Reading a nanobody interface on an ArsR family regulator

The starting design is a 124-residue nanobody modelled against a largely helical surface of its target, an ArsR family transcriptional regulator from Actinomycetes. All structures and changes in binding described here come from computation, not experiment.

Target: MPGTSETAPSDTVSEPCLRGDAALARAFTFLGKRWNAVLLGVLGRRPSGFRELSRAIGRISDSVLSERLAELTRAGLIARTVDEGPPVSVSYALTDCGRALMPALEQISQWAQENLPSEGRRQAGE

Starting design: QVQLVESGGGLVQAGGSLRLSCAASGRTDYILAMGWFRQAPGKEREFVAAIRLRTGKTYYADSVKGRFTISRDNAKNTVYLQMNSLKPEDTAVYYCAATISFLFNFSEDDFSYWGQGTQVTVSS

Backbone model:
Amino acid sequence: MPGTSETAPSDTVSEPCLRGDAALARAFTFLGKRWNAVLLGVLGRRPSGFRELSRAIGRISDSVLSERLAELTRAGLIARTVDEGPPVSVSYALTDCGRALMPALEQISQWAQENLPSEGRRQAGE
Amino acid sequence: QVQLVESGGGLVQAGGSLRLSCAASGRTDYILAMGWFRQAPGKEREFVAAIRLRTGKTYYADSVKGRFTISRDNAKNTVYLQMNSLKPEDTAVYYCAATISFLFNFSEDDFSYWGQGTQVTVSS
């Protein structure tokens, strides 16, 4: 919970506006990229490999998927595991940090479903 | 790491009522939604009802709308399925399910944890 500076008029916007919402800006630096939140949601179902994730999203290129998995791994939200058996396999899973983010994403998703209509859908629960 | 235990199944006559319970234990703080699926002999497991635990928003399969009600008691980590106006077609094993994902589209694949199931038999 980044604080504003302490309520005084010299605080909330006396630095660049990024100071007053730095934590939120950090969160949306990677959550705001296409696919990052959806990848977290798919991994919330179960640990998954690269091909499974590619199929679940459908419209993501391999290069973008690789980049997003690396970014989420560096952020500590997912972990990559290699099974050395034949064949070698790789899977990704949420960390405790990634799991802790899921309720916030749920609230954002529900808010968006109720307030930001998509084509062909105006109602929740269909 | 999450265990789900169903109870309340049994034999009931058509038109009757039954209430199922599902108690969750373990790392329940991560669970975002719970629900019920059912599987009749020789058929695929199908969605029945779900509830989002933080908001109470509910979802129902068309075949049970108006007859079944899902509810929650967050203090007990328990969800209930009140089944009214039961029909022989409701005969199935009923499974409790839970997910930690915000993505769910009422399919079996969306849920991560499953109970062992409880039999509901509706005689004509």
């Amino acid at each position: 919970m980044p604080g504003t500076s302490e309520t005084a008029p010299s605080d909330t916007v006396s630095e660049p506006c990024l100071r007053g919402d730095a934590a939120l800006a950090r969160a949306f630096t990677f959550l705001g990229k296409r696919w990052n939140a959806v990848l977290l949601g798919v991994l919330g179902r179960r640990p998954s490999g690269f091909r499974e994730l590619s199929r679940a999203i459908g419209r993501i290129s391999d290069s973008v998927l690789s980049e997003r998995l690396a970014e989420l791994t560096r952020a500590g939200l997912i972990a990559r595991t290699v099974d050395e058996g034949p064949p070698v396999s790789v899977s990704y899973a949420l960390t405790d940090c990634g799991r802790a983010l899921m309720p916030a994403l749920e609230q954002i998703s529900q808010w968006a479903q109720e307030n930001l209509p998509s084509e062909g859908r105006r109602q929740a629960g269909e | 790491q999450v265990q789900l235990v169903e109870s309340g199944g049994g034999l009931v006559q058509a038109g009757g009522s039954l209430r199922l319970s599902c108690a969750a234990s373990g790392r329940t703080d991560y669970i975002l939604a719970m629900g019920w699926f059912r599987q009749a002999p020789g058929k695929e497991r199908e969605f029945v009802a779900a509830i989002r635990l933080r908001t109470g928003k509910t979802y129902y399969a068309d075949s049970v709308k108006g007859r079944f009600t899902i509810s929650r008691d967050n203090a007990k980590n328990t969800v209930y399925l009140q089944m009214n106006s039961l029909k022989p077609e409701d005969t199935a094993v009923y499974y409790c399910a839970a997910t930690i994902s915000f993505l769910f589209n009422f399919s079996e694949d969306d849920f991560s944890y499953w109970g062992q199931g409880t039999q509901v038999t509706v005689s004509s």

Numbering runs sequentially along each chain, without an antibody scheme. The binder's CDR3 lies across target Gly41 to Arg46 and reaches the helix bearing target Arg99 to Gln110, which CDR1 and CDR2 also touch. Each mutant is made from, and compared with, the current lead, initially the starting design. Substitutions are always in the binder.

1. Problem: Indicate whether Leu103Tyr with Asp110Arg, both in CDR3, raises, lowers or preserves predicted binding. Solution: It lowers it sharply. In the lead, Leu103 rests on target Gly41 and Val42, and Asp110 forms a salt bridge with target Arg45. The mutant has no reliable pose. Tyrosine may crowd the helix and arginine may repel Arg45, but the effects cannot be separated.

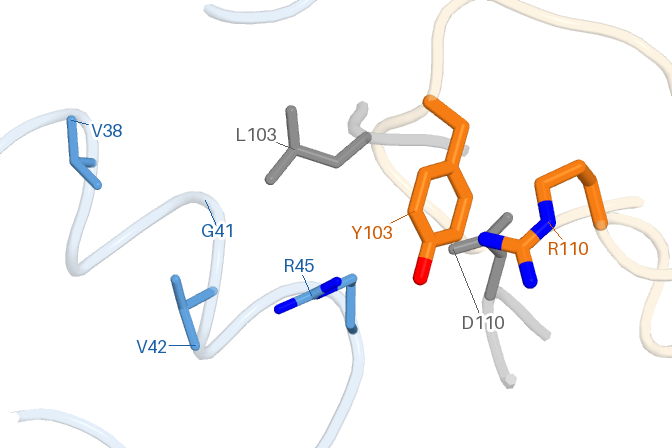
Leu103Tyr and Asp110Arg beside target Val38, Gly41, Val42 and Arg45, with old side chains gray, new ones orange and target residues blue. In every panel, a dashed line is a polar contact in that particular model; the text follows the consensus of the predictions, so the two can differ.

2. Problem: What is the net effect on predicted binding of Phe104Trp in CDR3? Solution: A net loss. Neither ring touches the target steadily. Binder Leu103 gains contact with target Val38, while binder Arg54 leaves target Pro103. The larger ring may shift the loops, though the contacts offer no clear explanation.

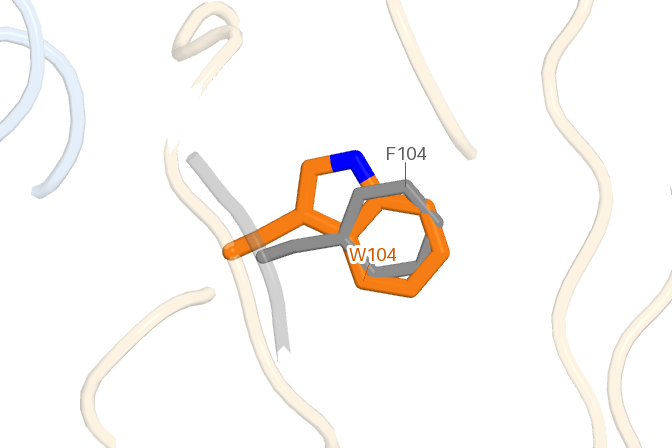
Phe104Trp, with no target residue near enough to draw.

3. Problem: After Phe102Leu and Asp110Glu in CDR3, does predicted binding go down? Solution: Yes, a long way. The lead's Phe102 sits against target Gly41, Met102, Leu105 and Glu106, spanning both helices, while the mutant cannot be placed with confidence. Leucine may fill that space poorly, or the longer glutamate may misalign the salt bridge to target Arg45.

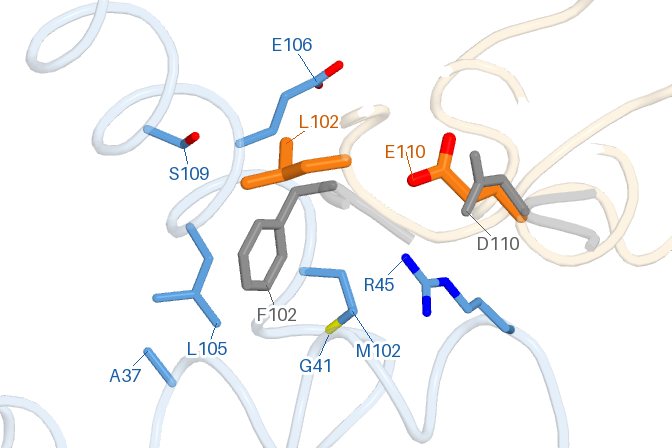
Phe102Leu and Asp110Glu laid onto the earlier pose, near target Gly41, Arg45, Met102, Leu105 and Glu106.

4. Problem: Does Leu32Met in CDR1 with Arg52Lys in CDR2 raise, lower or preserve predicted binding? Solution: It lowers it greatly. Leu32 covers target Met102, Pro103 and Glu106, while Arg52 pairs with target Glu106 and leans on Gln110. No dependable pose emerges for the mutant. Greasiness and charge are retained, so side-chain shape probably matters at one or both positions.

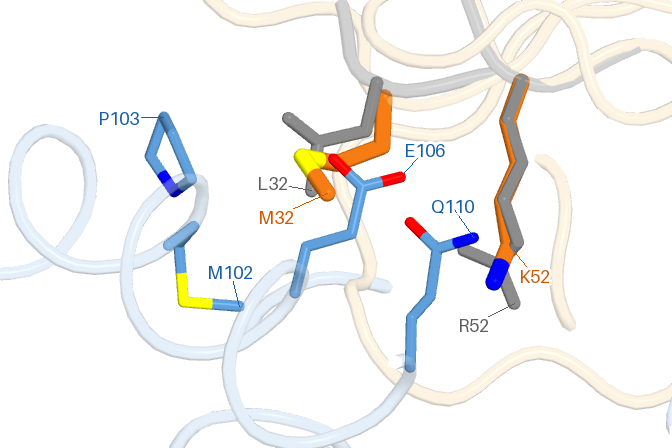
Leu32Met and Arg52Lys laid onto the earlier pose, near target Met102, Pro103, Glu106 and Gln110.

5. Problem: What net effect is predicted for Lys57Ser in CDR2? Solution: Essentially none, and the lead stays. Lysine makes no lasting contact, and serine only grazes target Gln110. This position appears peripheral.

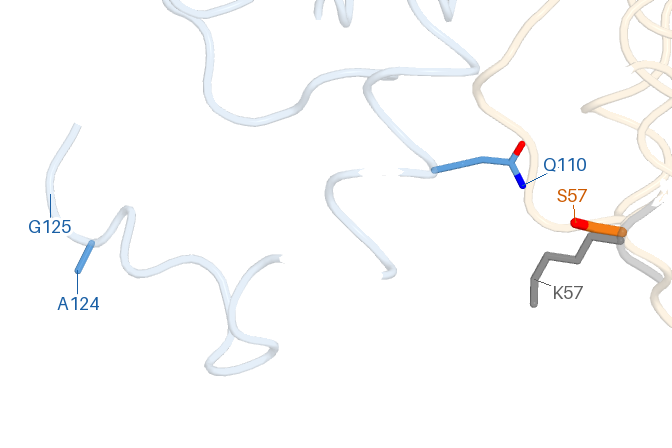
Lys57Ser near target Gln110, Ala124 and Gly125.

6. Problem: After Phe102Gln in CDR3, does predicted binding fall? Solution: Yes, steeply. The ring's packing against target Gly41, Met102, Leu105 and Glu106 gives way to an uncertain pose. This lone substitution isolates the position: a flexible, polar amide is probably a poor replacement for a flat, hydrophobic ring in this mostly nonpolar hollow.

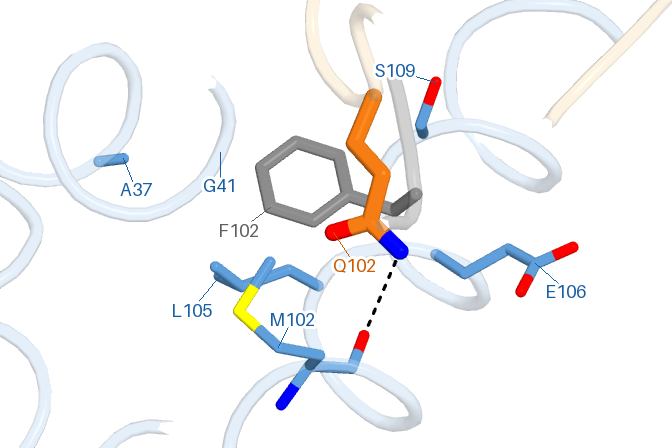
Phe102Gln among target Ala37, Gly41, Met102, Leu105, Glu106 and Ser109.

7. Problem: Indicate how Asn105Gly with Ser112Gly, both in CDR3, affects predicted binding. Solution: It roughly preserves it, and the lead is unchanged. Binder position 105 has no steady contact either way. Ser112's hydrogen bond to the backbone of target Arg45 dwindles to a faint touch. Binder Arg54 trades target Pro103 for a salt bridge with Glu106, and binder Phe102 reaches target Ala37, so gains and losses may cancel.

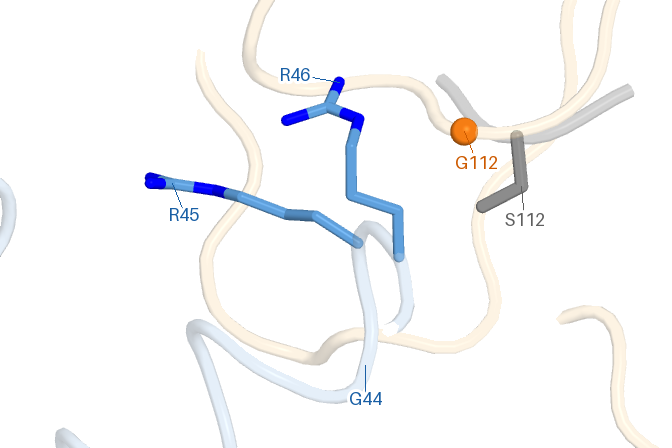
Ser112Gly beside target Gly44, Arg45 and Arg46.

8. Problem: What is the net predicted effect of Asp29Glu in CDR1 with Ser112Gly in CDR3? Solution: A net gain, and this mutant becomes the current lead. Neither acid at position 29 contacts the target consistently, and binder Arg54 loses target Pro103. Gly112 now bonds through its own backbone to that of target Arg45, perhaps because glycine allows a closer approach. Yet the same glycine accompanies no gain in mutant 7, so neither substitution earns sole credit.

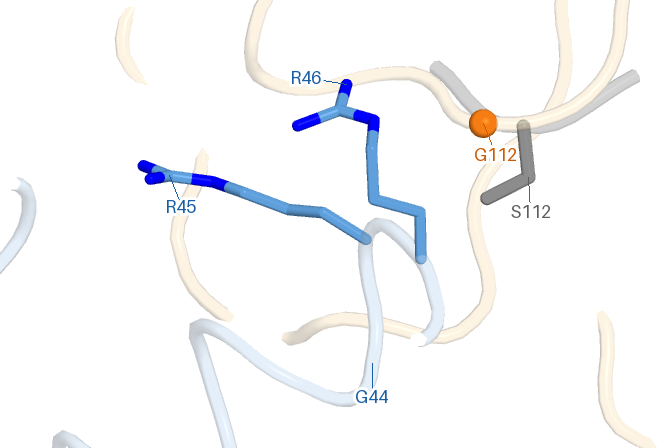
Ser112Gly next to target Gly44, Arg45 and Arg46.

9. Problem: After Leu103Phe in CDR3, does predicted binding go down? Solution: Yes, it does. In the current lead, Leu103 touches target Gly41, Val42 and Arg45. Phenylalanine keeps these and adds target Val38. Wider contact need not mean a better fit, and the rigid ring may sit awkwardly on this patch.

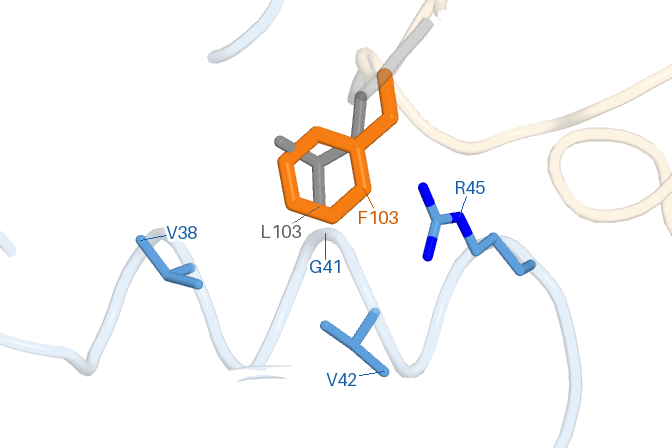
Leu103Phe against target Val38, Gly41, Val42 and Arg45.

10. Problem: Does Tyr30Arg with Leu32His, both in CDR1, raise, lower or preserve predicted binding? Solution: It lowers it severely. Tyr30 lies on target Arg99 and Ala100, and Leu32 on target Met102, Pro103 and Glu106. The mutant finds no trustworthy placement. Arginine would bring like charge toward Arg99, and histidine would make a greasy contact more polar. Either could be responsible.

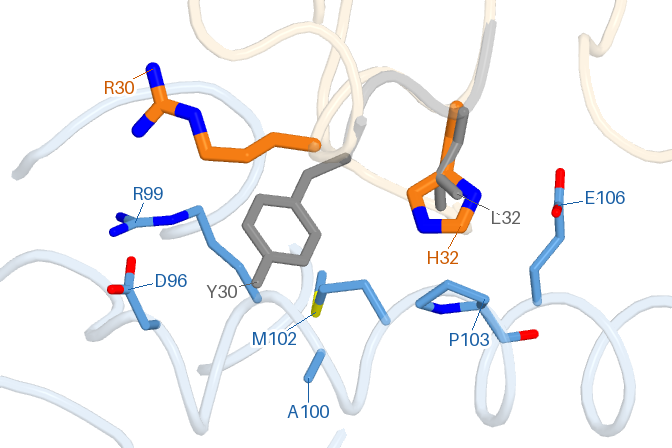
Tyr30Arg and Leu32His laid onto the earlier pose, near target Arg99, Ala100, Met102, Pro103 and Glu106.

11. Problem: What net effect is predicted for Leu103Ile with Gly112Ser in CDR3? Solution: A large net loss. Isoleucine keeps target Gly41 and gains Val38, but gives up Val42 and Arg45. Serine still bonds to the backbone of target Arg45, though the main-chain pairing goes, as does the backbone bond from binder Phe111 to target Arg46. Binder Arg54 regains target Pro103. Either substitution, or both, may loosen CDR3 around Arg45.

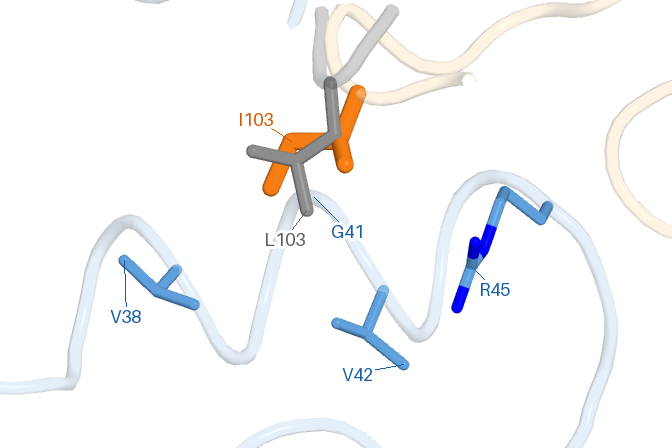
Leu103Ile against target Val38, Gly41, Val42 and Arg45.

12. Problem: After Arg54Ser in CDR2, does predicted binding drop? Solution: Yes, it drops. In this lead, Arg54 forms a salt bridge with target Glu106 and touches Gln107, whereas serine only hydrogen-bonds to Glu106. CDR3 adjusts too: Phe102 reaches target Ala37, and Leu103 gains target Val38 while swapping its packing on Arg45 for a backbone bond. Losing arginine's charge and reach plausibly explains the decline.

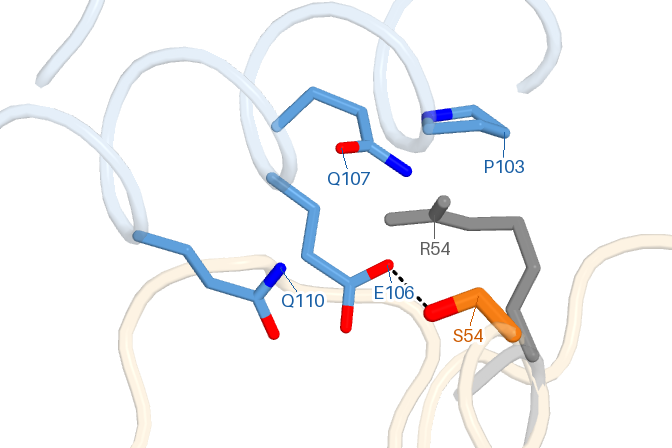
Arg54Ser near target Pro103, Glu106, Gln107 and Gln110.

13. Problem: Indicate whether Ile100Glu in CDR3 raises, lowers or preserves predicted binding. Solution: It raises it, and this mutant becomes the current lead. Isoleucine rests on target Gly44, Leu94 and Arg99. Glutamate gives up Leu94, stays against Gly44 and forms a salt bridge with Arg99. The backbones of binder Glu100 and Ser101 both now bond to that of target Gly44, and binder Arg54 returns to target Pro103. Charge pairing and backbone bonding probably outweigh the lost greasy contact.

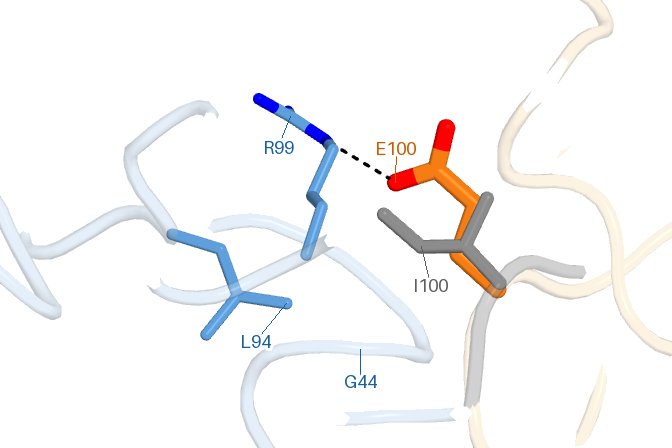
Ile100Glu beside target Gly44, Leu94 and Arg99.

14. Problem: What is the net effect on predicted binding of Arg52Tyr in CDR2? Solution: A heavy net loss. Tyrosine touches target Glu106 but loses the salt bridge and the contact with Gln110. Binder Ser101 gains packing on target Gly41, while binder Leu103 comes away from target Gly41, Val42 and Arg45. The arginine thus seems to help position the wider interface.

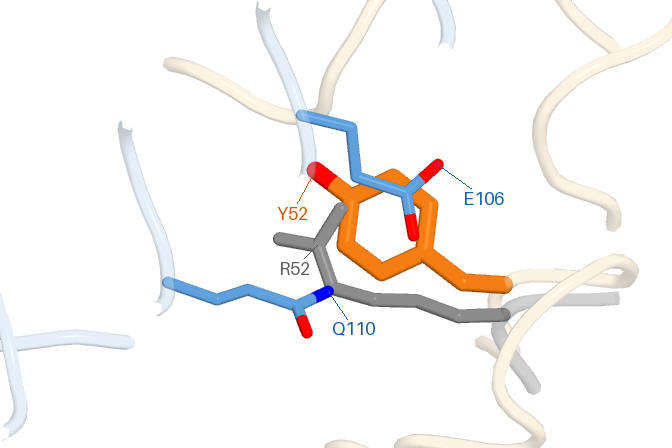
Arg52Tyr near target Glu106 and Gln110.

15. Problem: After Ser101Thr and Asp110Pro in CDR3, does predicted binding go down? Solution: Yes, substantially. Threonine keeps serine's bond to target Gly41 and its packing, but not the backbone pairing with Gly44. Proline merely rests on target Arg45, without a salt bridge. Binder Glu100 also leaves target Gly44, and binder Leu103 slips from target Val42 toward Val38. Added branching, lost charge and a stiffened loop could each contribute.

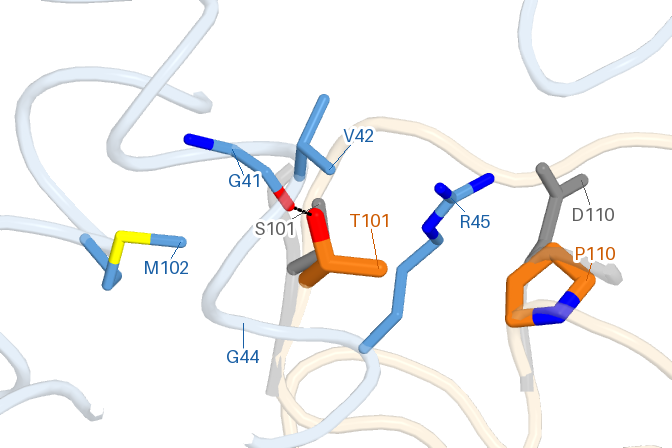
Ser101Thr and Asp110Pro near target Gly41, Val42, Gly44, Arg45 and Met102.

16. Problem: Does Arg54Ala in CDR2 with Phe102Tyr in CDR3 raise, lower or preserve predicted binding? Solution: It lowers it sharply. In the lead, Arg54 lies on target Pro103 and Phe102 sits between the helices, but the mutant's position is unresolved. Tyrosine may bury an unpartnered hydroxyl. Shortening Arg54 is already unfavorable in mutant 12, however, so the blame cannot be assigned.

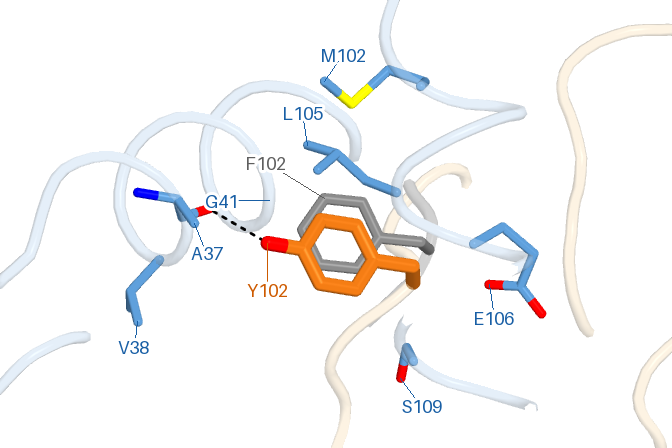
Phe102Tyr among target Ala37, Val38, Gly41, Met102, Leu105 and Glu106.

The best design overall is mutant 13, carrying Asp29Glu, Ile100Glu and Ser112Gly. It is predicted to bind far better than the starting design, with a confidently modelled interface.

Final design: QVQLVESGGGLVQAGGSLRLSCAASGRTEYILAMGWFRQAPGKEREFVAAIRLRTGKTYYADSVKGRFTISRDNAKNTVYLQMNSLKPEDTAVYYCAATESFLFNFSEDDFGYWGQGTQVTVSS

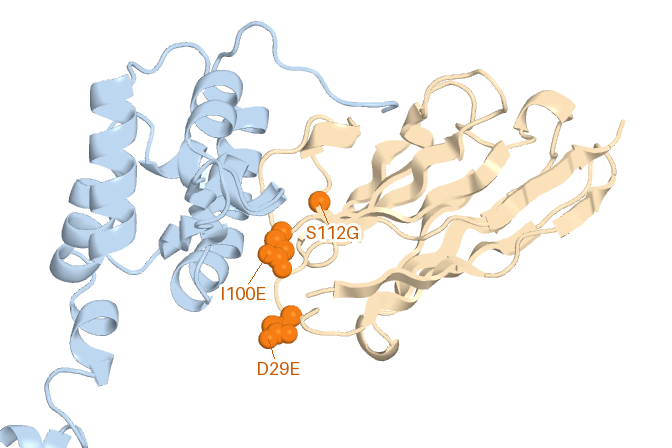
The final complex, with the target pale blue, the binder pale orange and side chains that differ from the start as orange spheres.

For this target, the predictions favor a hydrophobic center flanked by complementary charges. At the center, binder Phe102 fills the space by target Gly41, Met102 and Leu105, and binder Leu103 covers target Gly41 and Val42. Binder Tyr30 and Leu32 line the neighboring helix, though they are changed only in paired substitutions.

On one flank, the predictions favor binder arginines at 52 and 54, near target Glu106. On the other, they favor acids: binder Glu100 meets target Arg99, binder Asp110 meets target Arg45, and binder Asp109 meets target Arg45 and Arg46. Small binder residues, Ser101 and Gly112, accompany close backbone bonding to target Gly44 and Arg45, though neither is tested alone.

The predictions argue against a polar replacement for binder Phe102, rings at 103, extra bulk at 104 and loss of either CDR2 arginine. Positive charge facing the target's arginines also looks risky, on evidence from paired substitutions only.